Side-Chain Replacements in a Minibinder for a PPM-Type Phosphatase Domain

A tyrosine in a strand of the target, a PPM-type phosphatase domain-containing protein from the FCB group, offered both its ring and its backbone to a single asparagine of a 70-residue minibinder. It lay within a broad site where strands of the two proteins paired. All structures and binding outcomes described here were computed, not measured.

Target sequence: MLSEKDLGCIRLRIHGGDYLVLYSNGIPEAINPSDELFGYERTTETVREACVEGISAEDLVERLMSKAREFAGEEPQADDMTCVVVKIEA

Starting binder sequence: PRIKVAFFGAEDVAVEPIDESDFLTIRLPKLKSKKLRRKLRRAAEEANKNPEEVELQFRSDGINLLFVKQ

Predicted structure:
């Protein structure tokens, strides 16, 4: 029965220039030396800014990881940071 | 292909893009909860109907999804 496979699927209407980002909790939960979280707002703002600029999927991955790592500095993190970026080209 | 994928990290957050012209189909095999899958599907459906929506955010049980329309 194919319905069980479909339970894990979503369907998104797309256009050129759209971005889909999936990421682990390790990114918004990155902790800096002051015990502050990077947070979901910084995460979404980073993606939103990148989308206005129209950068490549690879560049968005690097930017998001760089911003989260810069925020965290050398603080040990509880979880690994992972993400997937899907960019829809025109 | 029109779809470009990049990722970082050891875990592959599975994304199976199927280009159906105006739609992208995405598998999320780690989302086990039927209740949460229904919520995500409804959120995606709402995003598909709202032309002024610039982002979709979904956060549940270690699944974080952000869809930004340009």
């Amino acid at each position: 029965m194919l319905s069980e496979k479909d339970l894990g699927c979503i369907r998104l209407r797309i256009h050129g220039g759209d971005y889909l980002v999936l990421y682990s909790n390790g990114i918004p939960e990155a902790i800096n030396p002051s015990d502050e979280l990077f947070g979901y707002e910084r995460t979404t703002e980073t993606v939103r800014e990148a989308c206005v600029e129209g950068i490549s999927a690879e560049d968005l991955v690097e930017r998001l990881m760089s911003k989260a790592r810069e925020f965290a500095g050398e603080e040990p993190q509880a979880d690994d940071m992972t993400c997937v970026v899907v960019k829809i080209e025109a | 292909p029109r779809i470009k994928v990049a990722f970082f990290g050891a875990e592959d957050v599975a994304v199976e893009p199927i280009d159906e012209s105006d739609f992208l189909t995405i598998r999320l095999p780690k989302l086990k909860s039927k209740k949460l899958r229904r919520k995500l599907r409804r959120a995606a459906e709402e995003a598909n109907k709202n032309p002024e929506e610039v982002e979709l955010q979904f956060r549940s049980d270690g699944i974080n999804l952000l869809f930004v329309k340009q």

The binder's first strand ran along target C83 to E89, its third along G8 to I14, and its fifth along Y19 to Y23. Each step made replacements in the binder and was compared with the working design, initially the starting sequence.

Step 1, I26H/K69R, was predicted to destabilize the complex greatly. Binder I26, in the third strand, had rested against target I10 and L20, while K69, in the terminal loop, touched target D18. The variant could not be placed reliably on the target. A polar histidine among hydrocarbon side chains was a plausible cause, although the replacements were not tested separately.

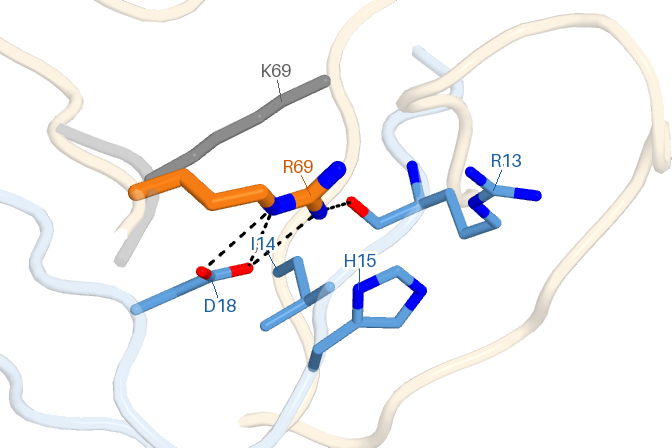
K69R near target R13, I14, H15 and D18, with the old side chain in gray, the new one in orange and target residues in blue. Only one of the repeated predictions is pictured each time, with dashes for its possible hydrogen bonds; the text counts only contacts that most of the models share.

In step 2, N48M left a much weaker predicted binder. From the first helix, binder N48 had formed hydrogen bonds to the backbone of target R11 and R13. Methionine kept the contacts with target L12 and R13 but had no amide to make those bonds, which probably explained the loss.

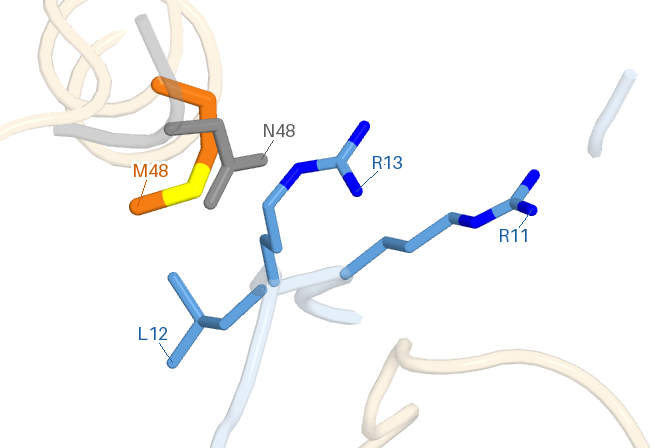
N48M beside target R11, L12 and R13.

For predicted binding, F8L/F67E in step 3 was about neutral, and it was not adopted. In the first strand, binder L8 kept the backbone bond to target C83 and the contact with M65, exchanging R69 for V61. In the fifth, F67 had touched target L12, I14, D18, Y19 and L20; glutamate retained only L12 and brought a like charge near D18. New contacts, including a salt bridge from binder K69 to target D18, may have compensated.

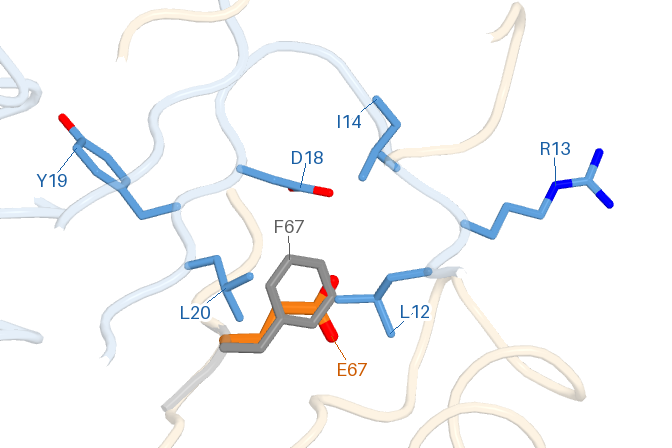
F67E among target L12, I14, D18, Y19 and L20.

The computed affinity conferred by N64M/L65Y in step 4 trailed far behind that of the working design. Binder N64, in the fifth strand, had hydrogen-bonded to target N25, Y40 and the backbone of Y23, while L65 lay against target L20 and L22. No dependable model of the complex emerged. Loss of the amide, crowding by the tyrosine, or both could have been responsible.

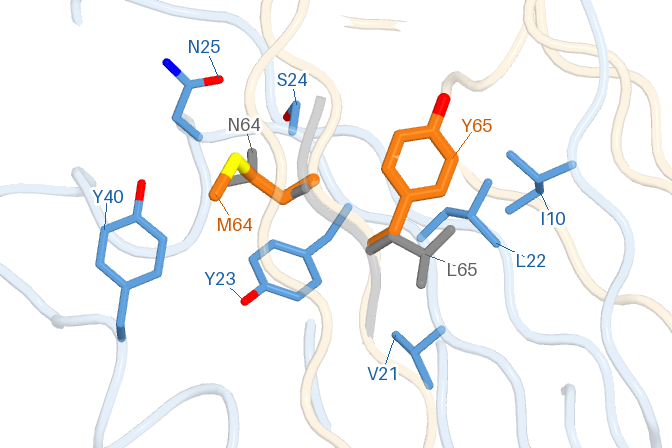
N64M/L65Y near target L22, Y23, N25 and Y40.

Step 5, R27A/N48Q, brought a steep decline in predicted affinity. Shortening binder R27, in the third strand, nearly abolished its contact with target C9. Q48 still bonded to the backbone of target R13, but no longer to R11. Together with N48M, this suggested that the reach of asparagine mattered, though the alanine may have shared the cost.

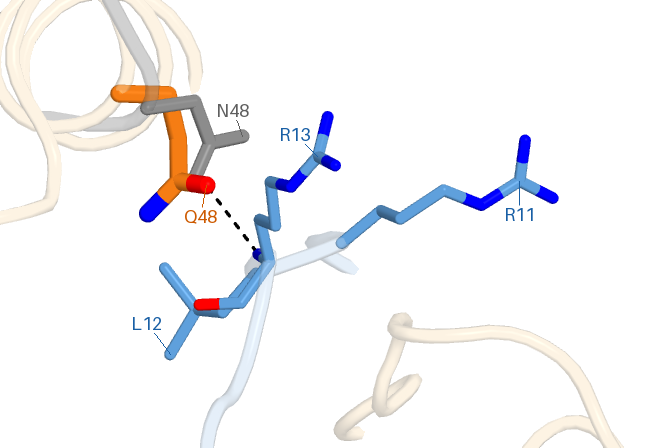
N48Q beside target R11, L12 and R13.

With F23K/R59D in step 6, the modelled binder gripped the target far less well. Binder F23 had spread across target R11, L12 and R13 from the third strand, whereas lysine only grazed the area. In the fourth strand, D59 lost the contact that R59 had made with target Y40. Both positions gave up packing, so neither could be blamed alone.

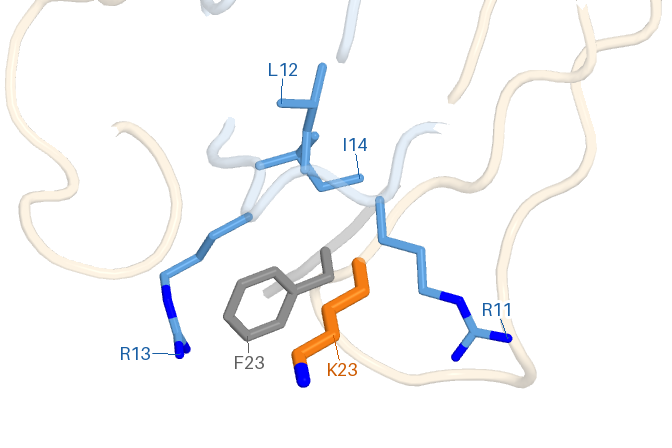
F23K near target R11, L12, R13 and I14.

F67V, in step 7, destabilized the predicted complex. Of the target residues that the ring had touched, the short, branched valine reached only L20. Hydrophobicity alone was apparently insufficient here. The glutamate of step 3 had also lost contacts without an overall penalty, but it came with a second replacement and a different set of gains elsewhere.

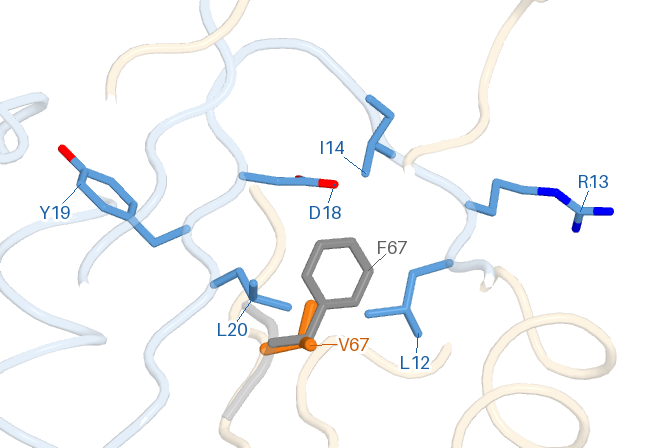
F67V among target L12, I14, D18, Y19 and L20.

In step 8, A6F/N64Q was expected to leave a weaker binder. In the first strand, binder F6 added target V61 to the contacts with A57 and E58. Q64 preserved strand pairing with target Y23 and the bond to N25, but lost the side-chain bonds to Y40 and the Y23 backbone. The longer amide may have fitted less well, although the bulky phenylalanine could also have contributed.

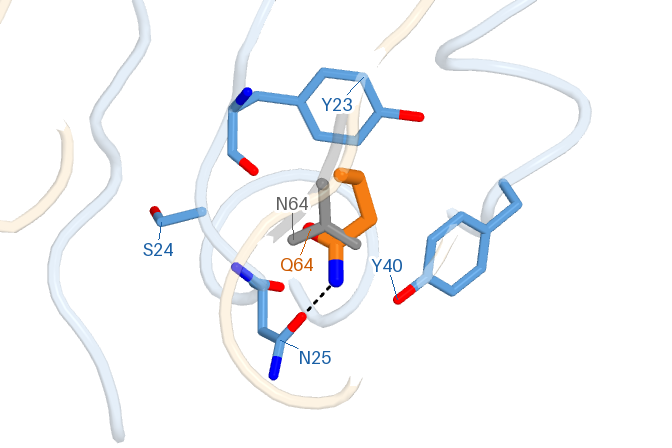
N64Q beside target Y23, S24, N25 and Y40.

I26N, in step 9, was strongly detrimental to predicted binding. As in step 1, the variant had no trustworthy position on the target, but here the replacement stood alone. Asparagine is close to isoleucine in size, so the likely problem was a polar amide facing target I10 and L20, whose side chains cannot satisfy its hydrogen bonds.

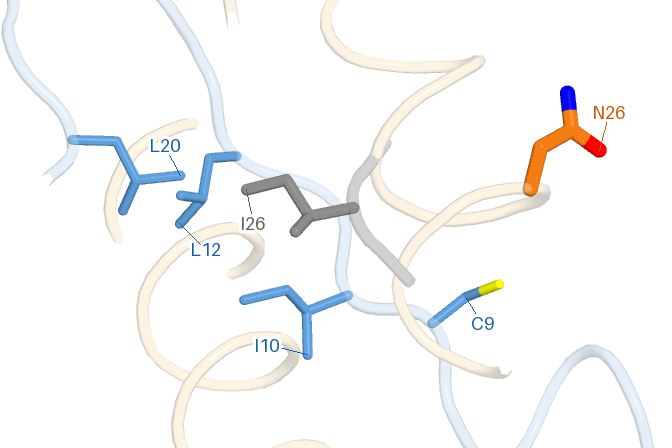
I26N laid onto the earlier design's pose, near target C9, I10, L12 and L20.

The affinity predicted for R27L/F67R in step 10 fell far short of the working design's. Binder R27 had touched target C9, and F67 had occupied the largely nonpolar patch around target L12, I14 and L20. Arginine might in principle pair with target D18, but the binding arrangement was too uncertain to show any contacts or to assign the loss to either replacement.

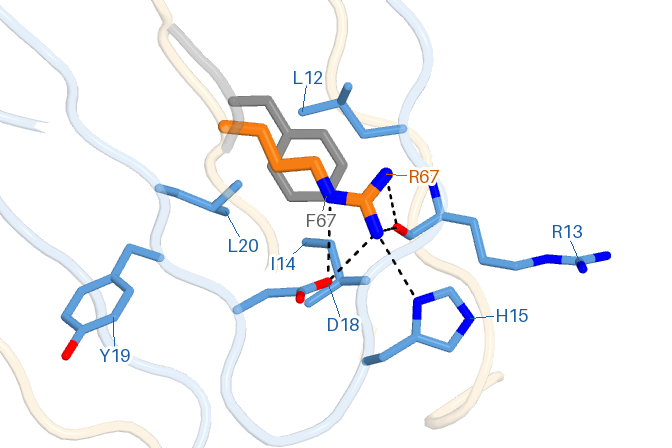
F67R near target L12, I14, H15, D18 and L20.

Step 11, F23S, produced a decline in computed affinity. Serine touched only target R11, giving up L12 and R13, and the salt bridge from binder E20 to target R11 disappeared. An aromatic ring can cover the hydrocarbon portions of arginine side chains, a role that serine here and lysine in step 6 both appeared to fill poorly.

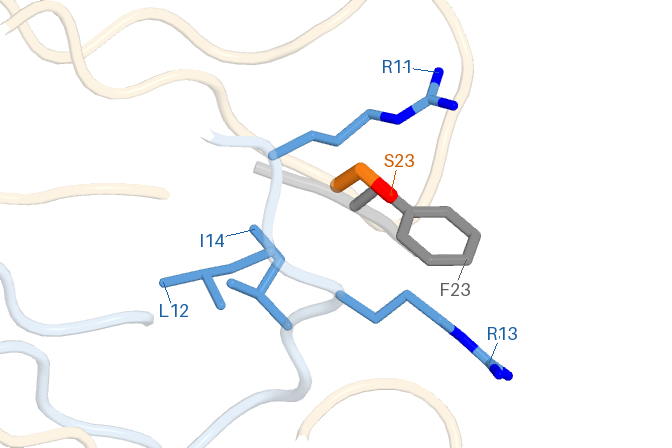
F23S beside target R11, L12, R13 and I14.

With Q70H in step 12, the binder was predicted to hold the target about as well as before. Histidine at the binder's C terminus kept the contacts with target G17 and D18, and it also touched C51 and bonded to its backbone. These additions brought no clear benefit, perhaps because chain ends tend to be mobile. The starting sequence remained the working design.

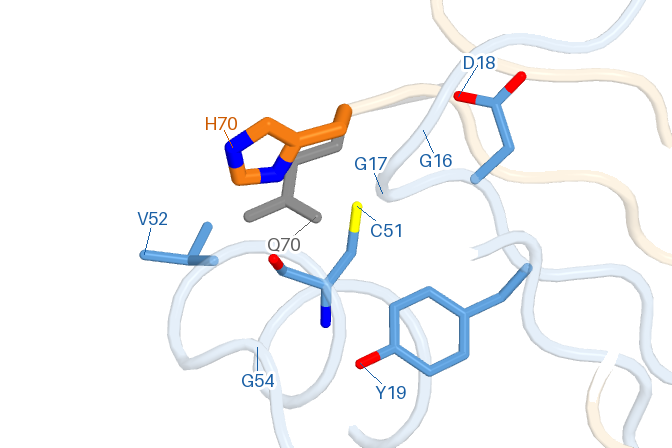
Q70H near target G17, D18, Y19 and C51.

Step 13, F67Y, stabilized the predicted complex. The ring stayed against target I14, D18 and L20, although it lost L12 and Y19, and binder Y67 formed hydrogen bonds to target D18 and the backbone of H15. Tyrosine probably suited a nonpolar patch with a polar rim, covering the one while its hydroxyl reached the other. F67Y was carried into the working design.

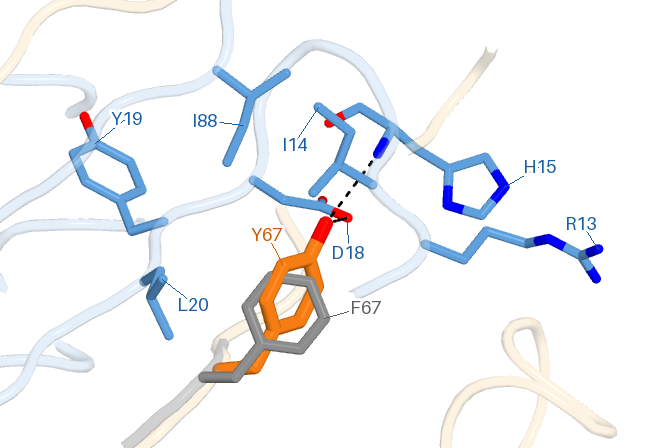
F67Y among target I14, H15, D18 and L20.

In step 14, I26Q/L56V left a far weaker binder by prediction. In the working design, binder I26 touched target L20, and the loop residue L56 touched target L12. The variant's placement was again unreliable. The shorter valine may have contributed, but histidine, asparagine and glutamine at position 26 had now all accompanied the same result, pointing to a need for a nonpolar side chain.

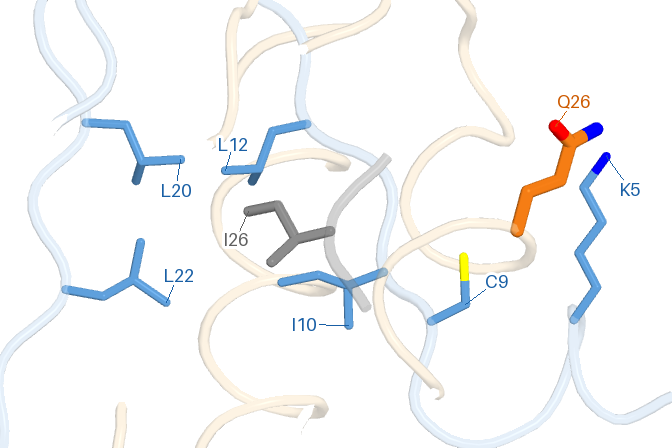
I26Q laid onto the earlier design's pose, near target I10, L12, L20 and L22.

For modelled binding, I3L in step 15 was detrimental. Leucine in the binder's first strand touched target V86 and I88, just as isoleucine had, so the local contacts did not explain the result. Elsewhere, binder P1, F8 and D22 lost packing against target I14, M81 and R13, respectively. Isoleucine's greater preference for strands may have mattered.

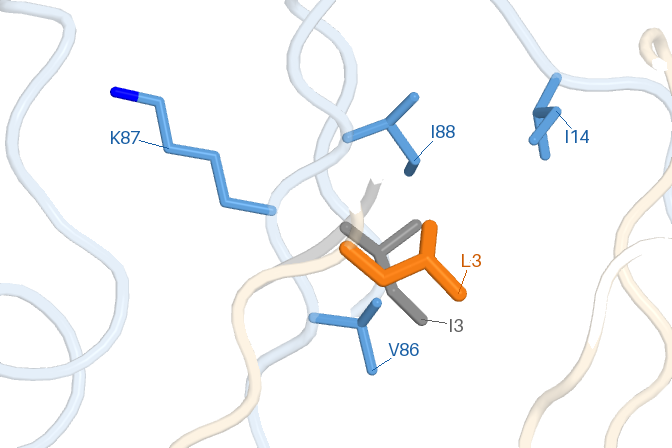
I3L beside target I14, V86, K87 and I88.

The predicted affinity conferred by D22G/G62K in step 16 exceeded that of the working design. Both positions lay in binder loops. G22 kept the backbone bond to target I14 but gave up the aspartate's salt bridge with R13, and K62 only brushed target N25. Meanwhile, binder I18 moved its contact from target R11 to I14, and D19 formed a salt bridge with R11. Glycine may have let its loop settle differently, but neither replacement could be credited separately. Both were kept.

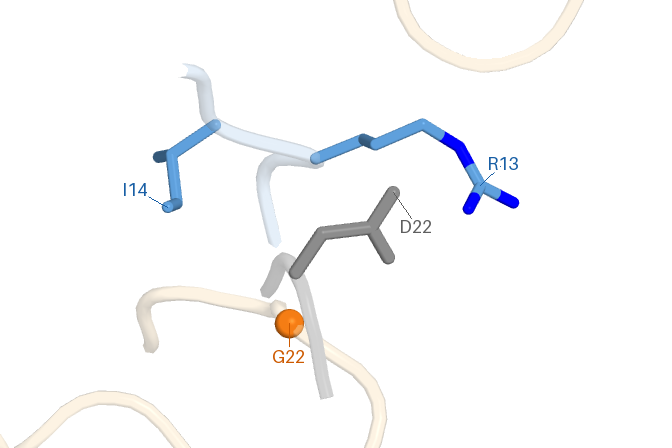
D22G near target R13 and I14.

The best design overall therefore carried D22G/G62K/F67Y. It was predicted to bind far better than the starting design, with a confidently modelled interface.

Final binder sequence: PRIKVAFFGAEDVAVEPIDESGFLTIRLPKLKSKKLRRKLRRAAEEANKNPEEVELQFRSDKINLLYVKQ

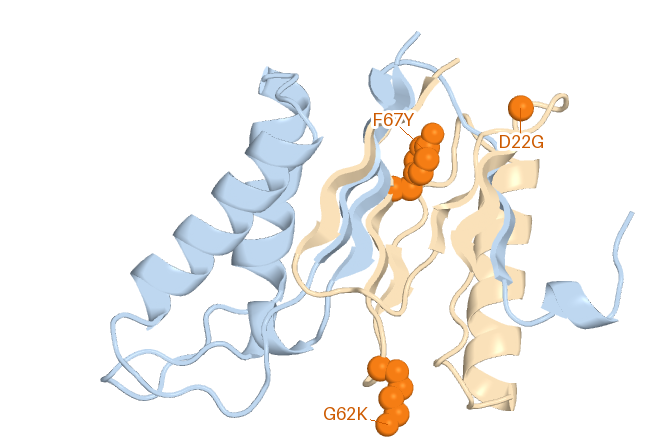
The final complex, with the target in pale blue, the binder in pale orange and side chains that differ from the start as orange spheres.

For this target, the predictions favored a binder that paired its first, third and fifth strands with the target's backbone and matched each side chain to its surroundings. Binder position 26 called for a nonpolar residue such as isoleucine against target I10 and L20, and position 23 for a broad ring over target R11 to R13. Tyrosine was preferred at 67, where it could both pack and bond to target H15 and D18. Asparagine was favored at 48 for its bonds to the target backbone and, on evidence from paired replacements only, at 64 beside target Y23, N25 and Y40. Isoleucine was preferred to leucine at 3, and glycine at 22 with lysine at 62 was favored as a pair.

The predictions argued against polar residues at binder position 26, small ones at 23 or 67, and longer substitutes for either asparagine. They also cautioned against judging by one contact, since added bonding at the chain end brought no clear gain and a lost salt bridge accompanied an improvement.